Nanobody variants against the CXXX repeat peptide modification system protein from Bacillota

Target, CXXX repeat peptide modification system protein: MNVKKIGKVNIGEKRAMEKIYNKRAALDELIFTICKESSPELYKKVSDDLNNAINEYNNWWKNISEKYNWIIGKDEYLILDFNTCDVIVEKLNSCENKI
Starting nanobody: QVQLVESGGGLVQAGGSLRLSCTASGRTSRIDIVAWFRQAPGKERDRVSAIVISPVTTWYHDSVKGRFTISRDNAKNTVYLQMNSLKPEDTAVYYCAAIGPRTTYEPLKFDYWGQGTQVTVSS

Here is the predicted structure of the unmutated complex.
């Protein structure tokens, strides 16, 4: 098994994703505490905010990949290491079955 | 802590369809990857399909490609496995598994597992 590093982002780019990641994480936890039947308007607002945060997350990856001209294969995905700012390519079809 | 609960299994005739659901609850602040595994009696557990939650990408084992479709409903925190054109060899316990928070690189490691749902395909 080999780690394939495709590049690196700068600290400002990493901090932007970190902020988006934390917002999405907070909304993911919040939505599970809301009873849709008894609080439908609150549920809808939190659900809309979550969808927006997911869009921000996707747009960050889109913008970053375009900026650095990263091209990945089908069934590959990118991981940002928040400590090193490294961007790593990994395959979903890996034979690694680590539990 | 994250809990995964599978549902939708059952008995179906060959050629039929089932839709499995994997619902995550608890501390689900993010799940990066969800996969379906299956284990037939006396066999090793095999990865059937996987989905990266965002940005979306999917993978299918060759034995199910074209017949199975993995998808996610973000609002319900639920991943689905639509299984069409089922064959007797698809008979197995199907497990949902997930990879938790990844703010540093680690090799693929499924941290959370459901208890499984039985799928039986009769000829």
């Amino acid at each position: 098994m080999n780690v394939k590093k495709i590049g690196k982002v700068n600290i400002g780019e990493k901090r932007a994703m970190e902020k988006i990641y934390n917002k999405r994480a907070a909304l993911d936890e919040l939505i599970f505490t809301i009873c849709k039947e008894s609080s439908p308007e609150l549920y809808k607002k939190v659900s809309d905010d979550l969808n927006n945060a997911i869009n921000e997350y996707n747009n960050w990856w889109k913008n970053i990949s375009e900026k650095y001209n990263w091209i990945i294969g089908k069934d590959e995905y990118l991981i940002l290491d928040f400590n090193t700012c490294d961007v790593i390519v990994e395959k979903l079809n890996s034979c690694e079955n680590k539990i | 802590q994250v809990q995964l609960v599978e549902s939708g299994g059952g008995l179906v005739q060959a050629g039929g369809s089932l839709r499995l659901s994997c619902t995550a609850s608890g501390r689900t602040s993010r799940i990066d990857i969800v996969a379906w595994f299956r284990q037939a009696p006396g066999k090793e557990r095999d990865r059937v399909s996987a989905i990266v939650i965002s940005p979306v990408t999917t993978w299918y084992h060759d034995s199910v490609k074209g017949r199975f479709t993995i998808s996610r409903d973000n609002a319900k925190n639920t991943v689905y496995l639509q299984m069409n054109s089922l064959k007797p060899e698809d008979t197995a316990v199907y497990y949902c598994a997930a990879i938790g928070p990844r703010t540093t690189y680690e090799p693929l490691k499924f941290d959370y597992w459901g208890q499984g749902t039985q799928v039986t395909v009769s000829s």

Every structure and every binding call here is computed, not measured; residues are numbered sequentially along each chain shown.

1. What happens to the starting design with two mutations, Arg30 to Ser in CDR1 and Pro107 to Gly in CDR3? The variant is predicted to bind worse, so the starting design remains the best design so far. The model cannot settle on a placement for either version, so there are no reliable contacts to compare and the structures do not explain the drop.

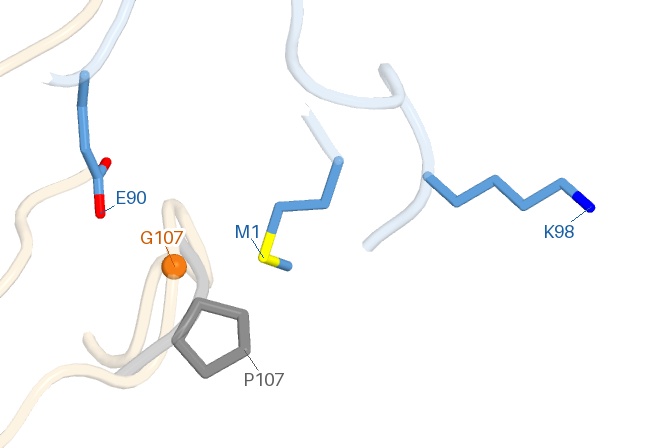
Close-up of Pro107 to Gly, with the old side chain in gray, the new one in orange and target residues Met1, Glu90 and Lys98 in blue. Only one of the repeated predictions is pictured each time, with dashes for its possible hydrogen bonds; the text goes by what most predictions agree on, which may be fewer bonds.

2. Does the starting design gain or lose from Ser29 to Lys in CDR1 together with Leu108 to Met in CDR3? By the model, this variant is far more likely to bind, and it becomes the best design so far. A trusted placement now appears. In it, Met108 lies against the target's Tyr77, Glu90 and Leu92, and its backbone hydrogen-bonds to Glu90, while Lys29 has no lasting contact. Methionine's nonpolar side chain plausibly suits Tyr77 and Leu92, but the two mutations arrive together and neither can claim the gain.

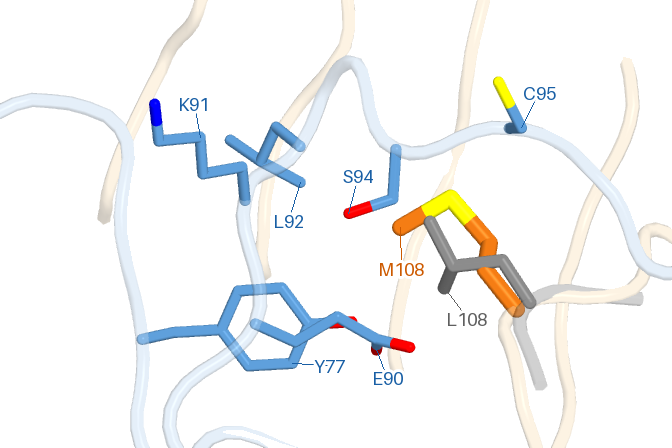
Close-up of Leu108 to Met, with target residues Tyr77, Glu90, Lys91, Leu92, Ser94 and Cys95.

3. What if Asp32 in CDR1 is exchanged for the large aromatic Phe? The variant is predicted to bind worse, and the best design so far stays. Asp32 has no steady partner on the target, whereas Phe32 rests against the target's Tyr77. Nearby, the binder's Arg27 gains a salt bridge with Glu29 and Lys29 reaches Leu50, but Arg30 leaves Tyr21 and Thr57 leaves Asp75. This tally does not clearly account for the result; a new contact is evidently no guarantee of a better prediction.

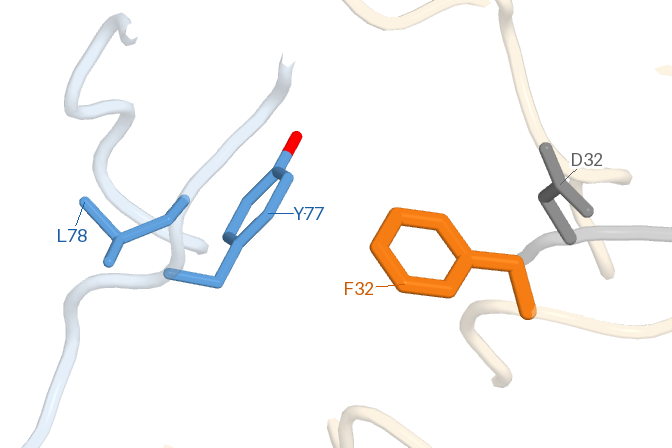
Close-up of Asp32 to Phe, with target residues Tyr77 and Leu78.

4. How does the best design so far respond to two CDR3 mutations, Pro101 to Leu and Thr104 to Ser? It hardly responds: the variant is about as likely to bind, by the model, and is not carried forward. Leu101 sits firmly against the target's Tyr21, which Pro101 only grazes. Ser104, though, keeps just a light touch on Asp81 and Asn83, where Thr104 has fuller contact. One possible reading is a gain offset by a loss, which this pair alone cannot prove.

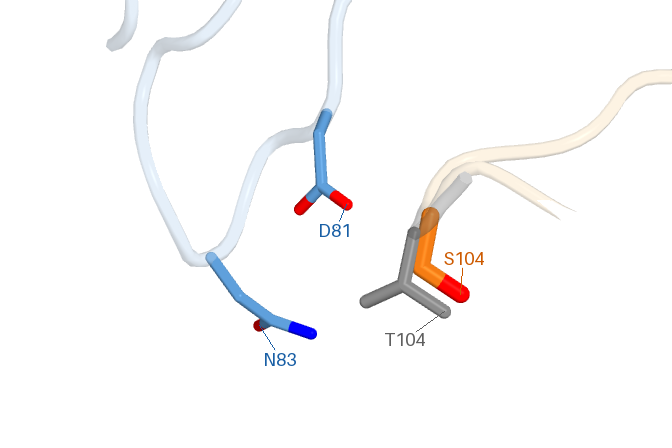
Close-up of Thr104 to Ser, with target residues Asp81 and Asn83.

5. And if Thr104 to Ser is made alone? This variant is predicted to bind worse, leaving the best design so far in place. Contact with the target's Asp81 and Asn83 thins again, and the binder's Arg27 no longer lies against Phe32. Serine is smaller than threonine, so it may simply cover less of the target here.

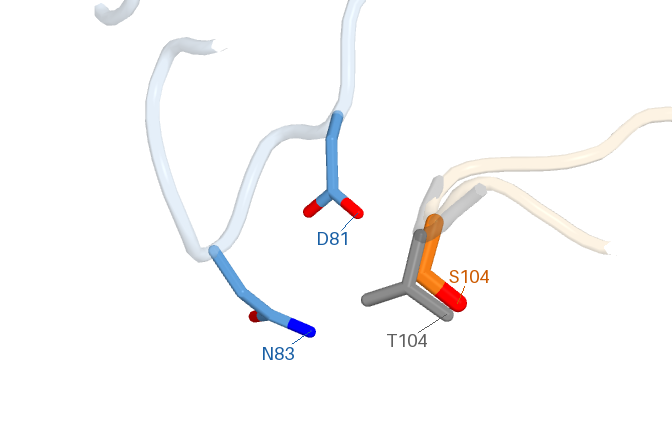
Close-up of Thr104 to Ser as a single mutation, with target residues Asp81 and Asn83.

6. Can Tyr105, in CDR3, be replaced by the positively charged Arg? The model calls this variant far less likely to bind, and the best design so far is kept. Tyr105 nestles against the target's Val3, Ile79 and Ile88, its side chain hydrogen-bonds to Glu90, and its backbone hydrogen-bonds to Asp81. With Arg105, no trusted placement remains. Arginine brings charge but no aromatic ring to this largely nonpolar patch, which may be why it fails.

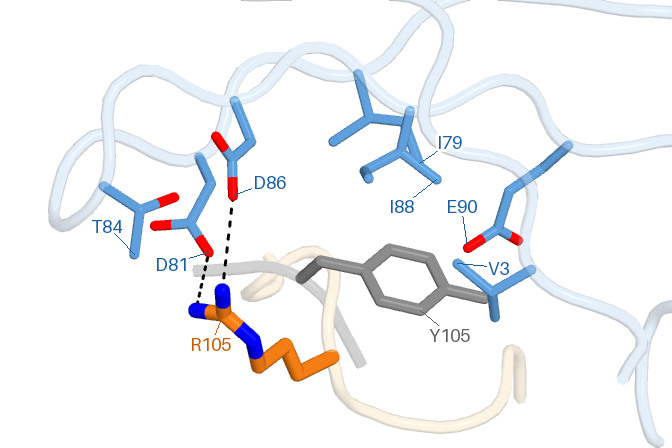
Close-up of Tyr105 to Arg, with target residues Val3, Ile79, Asp81, Thr84, Asp86, Ile88 and Glu90.

7. What follows from pairing Thr58 to Leu in CDR2 with Pro101 to Leu in CDR3? The variant is predicted to bind far worse, and the best design so far does not change. Before mutation, Thr58 lightly touches the target's Lys74, Asp75 and Leu92, and Pro101 grazes Tyr21. Afterwards the model finds no dependable pose. Leucine at 58 would put a nonpolar side chain near charged Lys74 and Asp75, a possible problem, but this pair does not show which mutation is responsible.

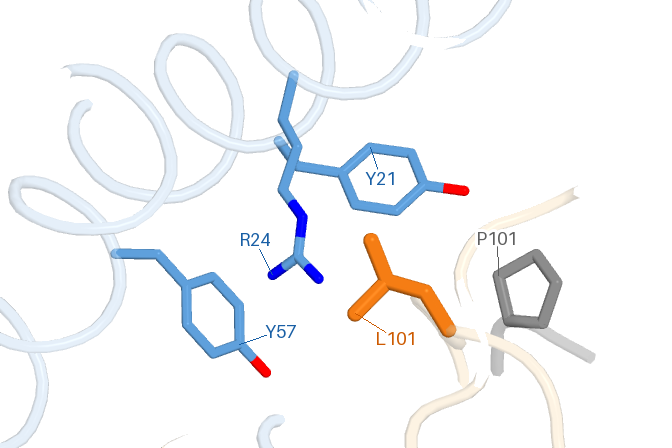
Close-up of Pro101 to Leu, with target residues Tyr21, Arg24 and Tyr57.

8. Would Ile serve in place of Thr104 in CDR3? By the model, the variant is far less likely to bind, so the best design so far stands. Thr104 lies against the target's Asp81 and Asn83, and with Ile104 the predicted placement is lost. Isoleucine lacks threonine's hydroxyl, which may make it a poor neighbor for these two polar residues.

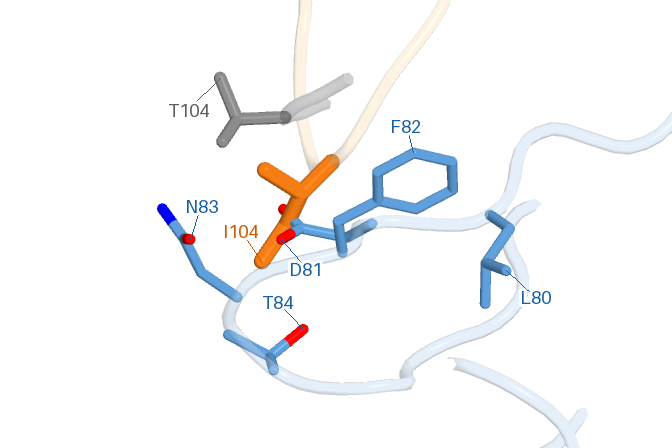
Close-up of Thr104 to Ile, the variant laid onto the earlier design's pose, with target residues Leu80, Asp81, Phe82, Asn83 and Thr84.

9. How does a triple variant fare with Thr28 to Ser in CDR1, Ser54 to Gly in CDR2 and Arg102 to Glu in CDR3? It is predicted to bind far worse, and the best design so far remains. Arg102 hydrogen-bonds to the target's Tyr77 and forms a salt bridge with Glu90; Ser54 hydrogen-bonds to Asn58; Thr28 only brushes Glu29. No trusted pose survives. Glutamate at 102 would set negative charge near negative Glu90, a likely source of trouble, though the other two mutations may contribute.

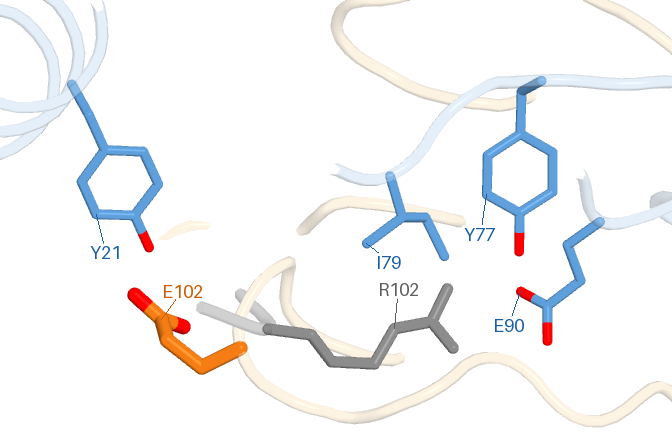
Close-up of Arg102 to Glu, the variant laid onto the earlier design's pose, with target residues Tyr21, Tyr77, Ile79 and Glu90.

10. What does Pro101 to Leu, in CDR3, do by itself? Alone, it gives a variant predicted to bind better, which becomes the best design so far. Leu101 fills out the slight contact with the target's Tyr21, while Thr104 eases away from Asp81. The larger nonpolar side chain probably covers the aromatic Tyr21 better. The comparison also isolates Thr58 to Leu: adding it to this same mutation gave the far worse result of variant 7.

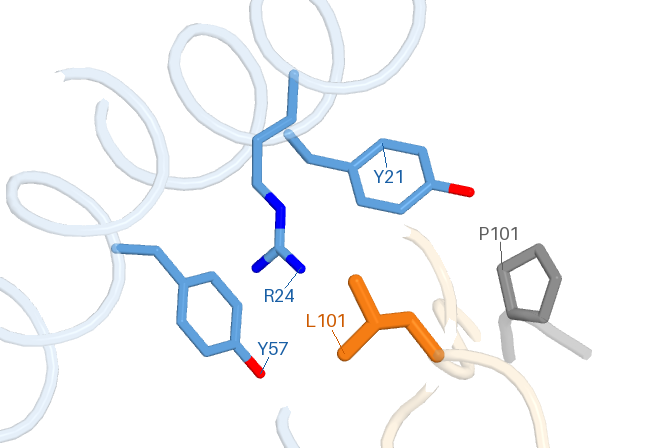
Close-up of Pro101 to Leu as a single mutation, with target residues Tyr21, Arg24 and Tyr57.

11. Now that Leu101 is in place, what do Ala50 to Val and Ser54 to Tyr, both in CDR2, do alongside Pro107 to Arg in CDR3? The model rates the variant far less likely to bind, and the best design so far is unchanged. Val50 still meets the target's Leu92, as Ala50 does. Tyr54 trades a hydrogen bond to Asn58 for contact with the target's Ile54 and Tyr57, and Arg107 leans on Glu96. Meanwhile, the binder's Arg102 loses both its hydrogen bond to Tyr77 and its salt bridge with Glu90. Losing that charge pairing may matter most, but the three mutations cannot be separated.

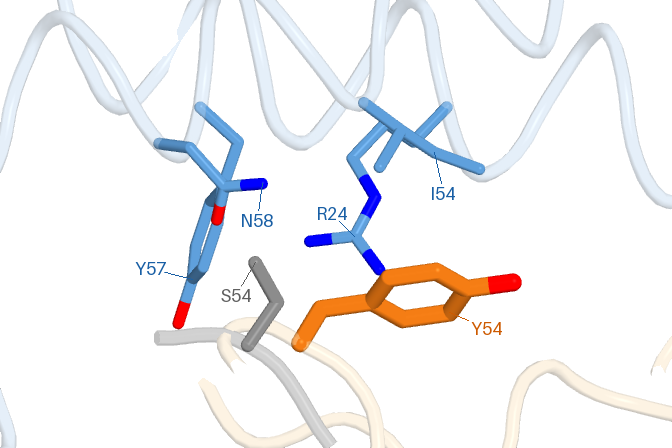
Close-up of Ser54 to Tyr, with target residues Arg24, Ile54, Tyr57 and Asn58.

12. Can the best design so far take Arg27 to Asn in CDR1, Ala50 to Leu in CDR2 and Pro107 to Val in CDR3? This variant is predicted to bind far worse and is set aside. Arg27 forms a salt bridge with the target's Glu29, Ala50 lies against Leu92, and Pro107 just reaches Glu90. With all three replaced, the model offers no reliable placement. Uncharged asparagine cannot keep the salt bridge, one plausible cost among three changes.

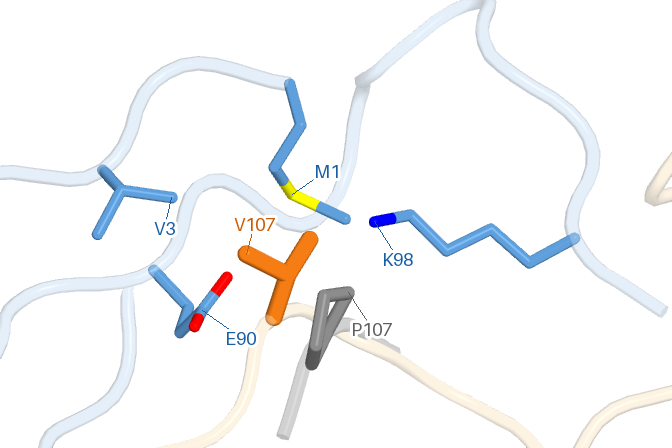
Close-up of Pro107 to Val, with target residues Met1, Val3, Glu90 and Lys98.

13. What of Lys29 to Tyr in CDR1, Trp59 to His in CDR2 and Pro107 to Lys in CDR3? Together they make a variant less likely to bind, by the model, so the best design so far holds. Tyr29 keeps the backbone hydrogen bond to the target's Arg24 and adds one to Asp28, but swaps contact with Leu50 for Ala25 and Asp28. His59 hydrogen-bonds to the backbone of Asp75 yet loses Asn93, and Lys107 still only skims Glu90. The whole pose shifts, costing Ala50 its contact with Leu92 and Ser54 its hydrogen bond to Asn58. Histidine is smaller than tryptophan and may cover less surface, but the cause stays shared.

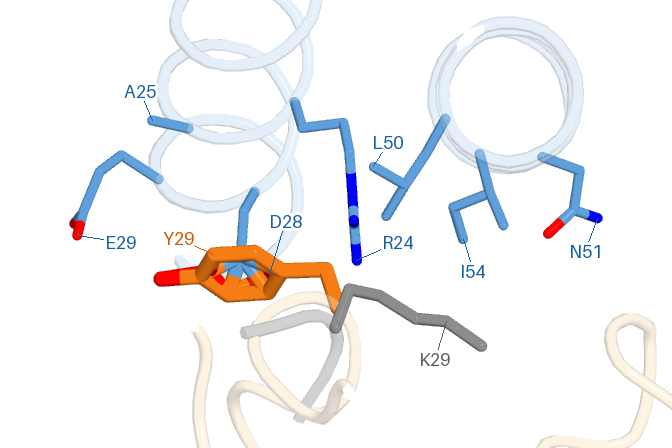
Close-up of Lys29 to Tyr, with target residues Arg24, Ala25, Asp28, Glu29, Leu50, Asn51 and Ile54.

14. What if two neighbors in CDR1 change, Gly26 to Arg and Arg27 to Leu? The variant is predicted to bind worse, and the best design so far stays. Arg26 gains solid contact with the target's Phe32, which Gly26 only grazes. Leu27, however, gives up the salt bridge and contact with Glu29 for a faint touch on Phe32. Leucine carries no charge to pair with Glu29, a likely but not isolated reason for the decline.

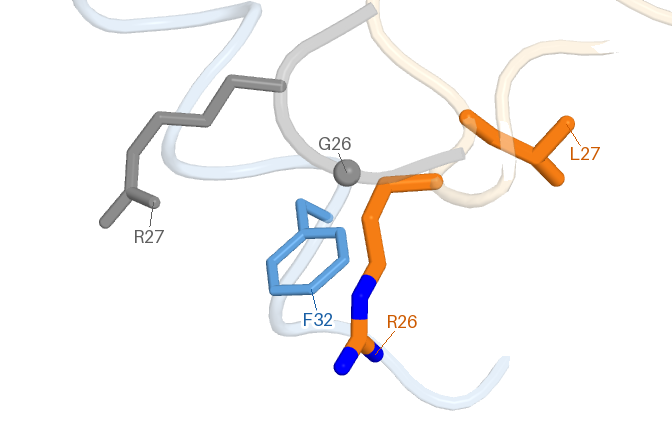
Close-up of Arg27 to Leu and Gly26 to Arg, the old binder laid onto the new pose, with target residue Phe32.

15. Does Tyr105 to Arg in CDR3 fare differently beside Thr57 to Ser in CDR2 and Pro107 to Ser in CDR3? No: the variant is predicted to bind far worse, and the best design so far is retained. The confident pose disappears, and with it Tyr105's contacts with the target's Val3, Ile79, Ile88 and Glu90. Thr57 had rested against Asp75 and Leu92, and Pro107 had lightly met Glu90. Since Arg105 alone does similar damage in variant 6, it is the likeliest culprit, though the others are not cleared.

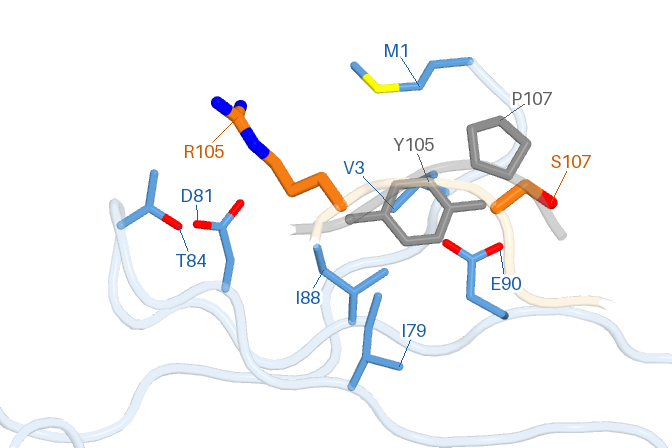
Close-up of Tyr105 to Arg and Pro107 to Ser, with target residues Met1, Val3, Ile79, Asp81, Thr84, Ile88 and Glu90.

16. Is a nonpolar side chain enough at position 105, with Tyr105 to Ile as the only mutation? The model finds this variant less likely to bind, and the best design so far remains. Ile105 touches the target's Met1, Val3, Asp81 and Ile88 and keeps the backbone hydrogen bond to Asp81. It loses contact with Ile79 and the side-chain hydrogen bond to Glu90; Met108 also drops its backbone hydrogen bond to Glu90. Isoleucine has no polar group to replace tyrosine's hydroxyl, which may explain the loss.

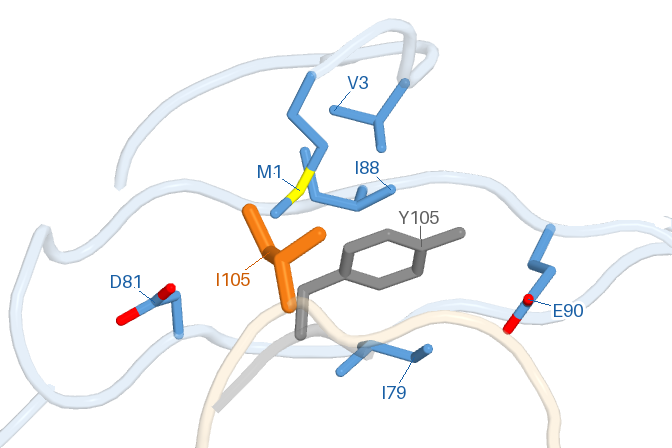
Close-up of Tyr105 to Ile, with target residues Met1, Val3, Ile79, Asp81, Ile88 and Glu90.

17. How do Arg27 to Lys in CDR1 and the CDR3 mutations Leu101 to Met and Tyr105 to His work together? The variant is predicted to bind far worse, so the best design so far is kept. Lys27 preserves the salt bridge with the target's Glu29, and Met101 touches both Tyr21 and Arg24. His105 hydrogen-bonds to Asp81 but loses Val3, Ile79 and Glu90, while Met108 leaves Leu92. Histidine is smaller and more polar than tyrosine, so it may fill the nonpolar patch poorly, though this combination does not isolate it.

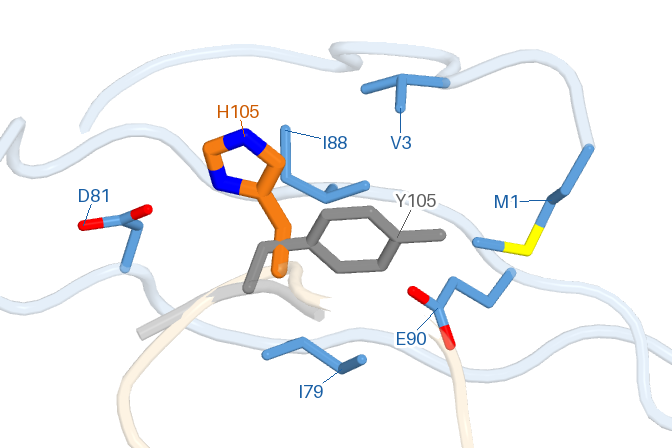
Close-up of Tyr105 to His, with target residues Met1, Val3, Ile79, Asp81, Ile88 and Glu90.

18. What comes of Thr57 to Ser in CDR2 with Gly100 to Leu and Thr104 to Ser in CDR3? By the model, the variant is more likely to bind, and it becomes the best design so far. Ser57 gives up contact with the target's Asp75 and Leu92 but hydrogen-bonds to the backbone of Lys74 and Glu76. Leu100 finds no steady partner, and Ser104 stays a light toucher of Leu80, Asp81 and Asn83. Leu101 now also meets Arg24, and Met108 gains Ser94 while losing its backbone hydrogen bond to Glu90. The new hydrogen bonds of small, polar Ser57 may help, but no variant separates the three mutations.

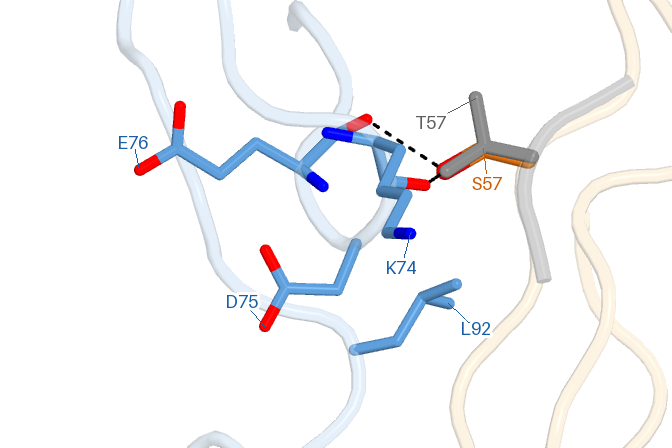
Close-up of Thr57 to Ser, with target residues Lys74, Asp75, Glu76 and Leu92.

The last variant is the best overall, and the model rates it far more likely to bind than the starting design. It carries Ser29 to Lys, Thr57 to Ser, Gly100 to Leu, Pro101 to Leu, Thr104 to Ser and Leu108 to Met.

Final nanobody: QVQLVESGGGLVQAGGSLRLSCTASGRTKRIDIVAWFRQAPGKERDRVSAIVISPVSTWYHDSVKGRFTISRDNAKNTVYLQMNSLKPEDTAVYYCAAILLRTSYEPMKFDYWGQGTQVTVSS

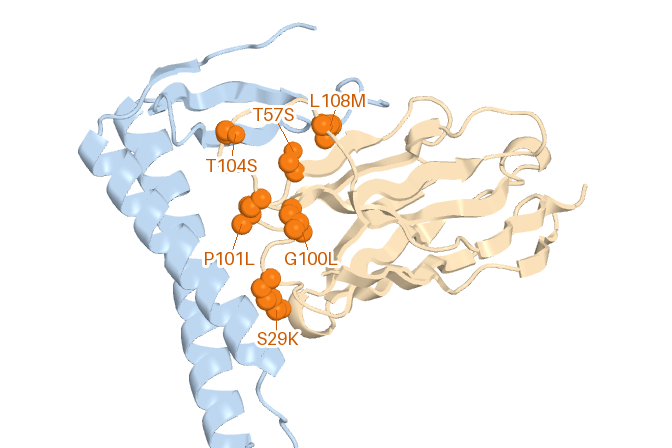
The whole final complex, with the target in pale blue, the binder in pale orange and the side chains that differ from the start as orange spheres.

What does this target want from a binder? The predictions favor a CDR3 that combines nonpolar cover with well-placed polar groups. Position 105 is the clearest case: Tyr sits among the target's Val3, Ile79 and Ile88 and hydrogen-bonds to Glu90, while Arg and Ile each do worse alone, and His appears only in a failing combination. At 101, Leu is favored over Pro, against Tyr21. Met108 suits the area around Tyr77 and Leu92, though its benefit was never separated from that of Lys29.

Charge should complement the target's acidic residues. Arg102 pairs with Glu90, Arg27 with Glu29, and Arg30 with Asp28 and Glu29. Variants that remove the positive charge at 27 or reverse it at 102 all fare worse, but always alongside other mutations.

In CDR2, the predictions favor small residues at several places: Ala50 against Leu92, Ser54 hydrogen-bonded to Asn58, and, more tentatively, Ser57 on the backbone of Lys74 and Glu76. Trp59 adds broad contact with Asp75, Leu92 and Asn93.

The predictions advise against Leu at 58, Ile at 104 and Phe at 32. Ser at 104 is worse alone in the earlier background but tolerated in the final combination. Every replacement of Pro107 falls in a losing variant, never by itself, so keeping it is the cautious choice.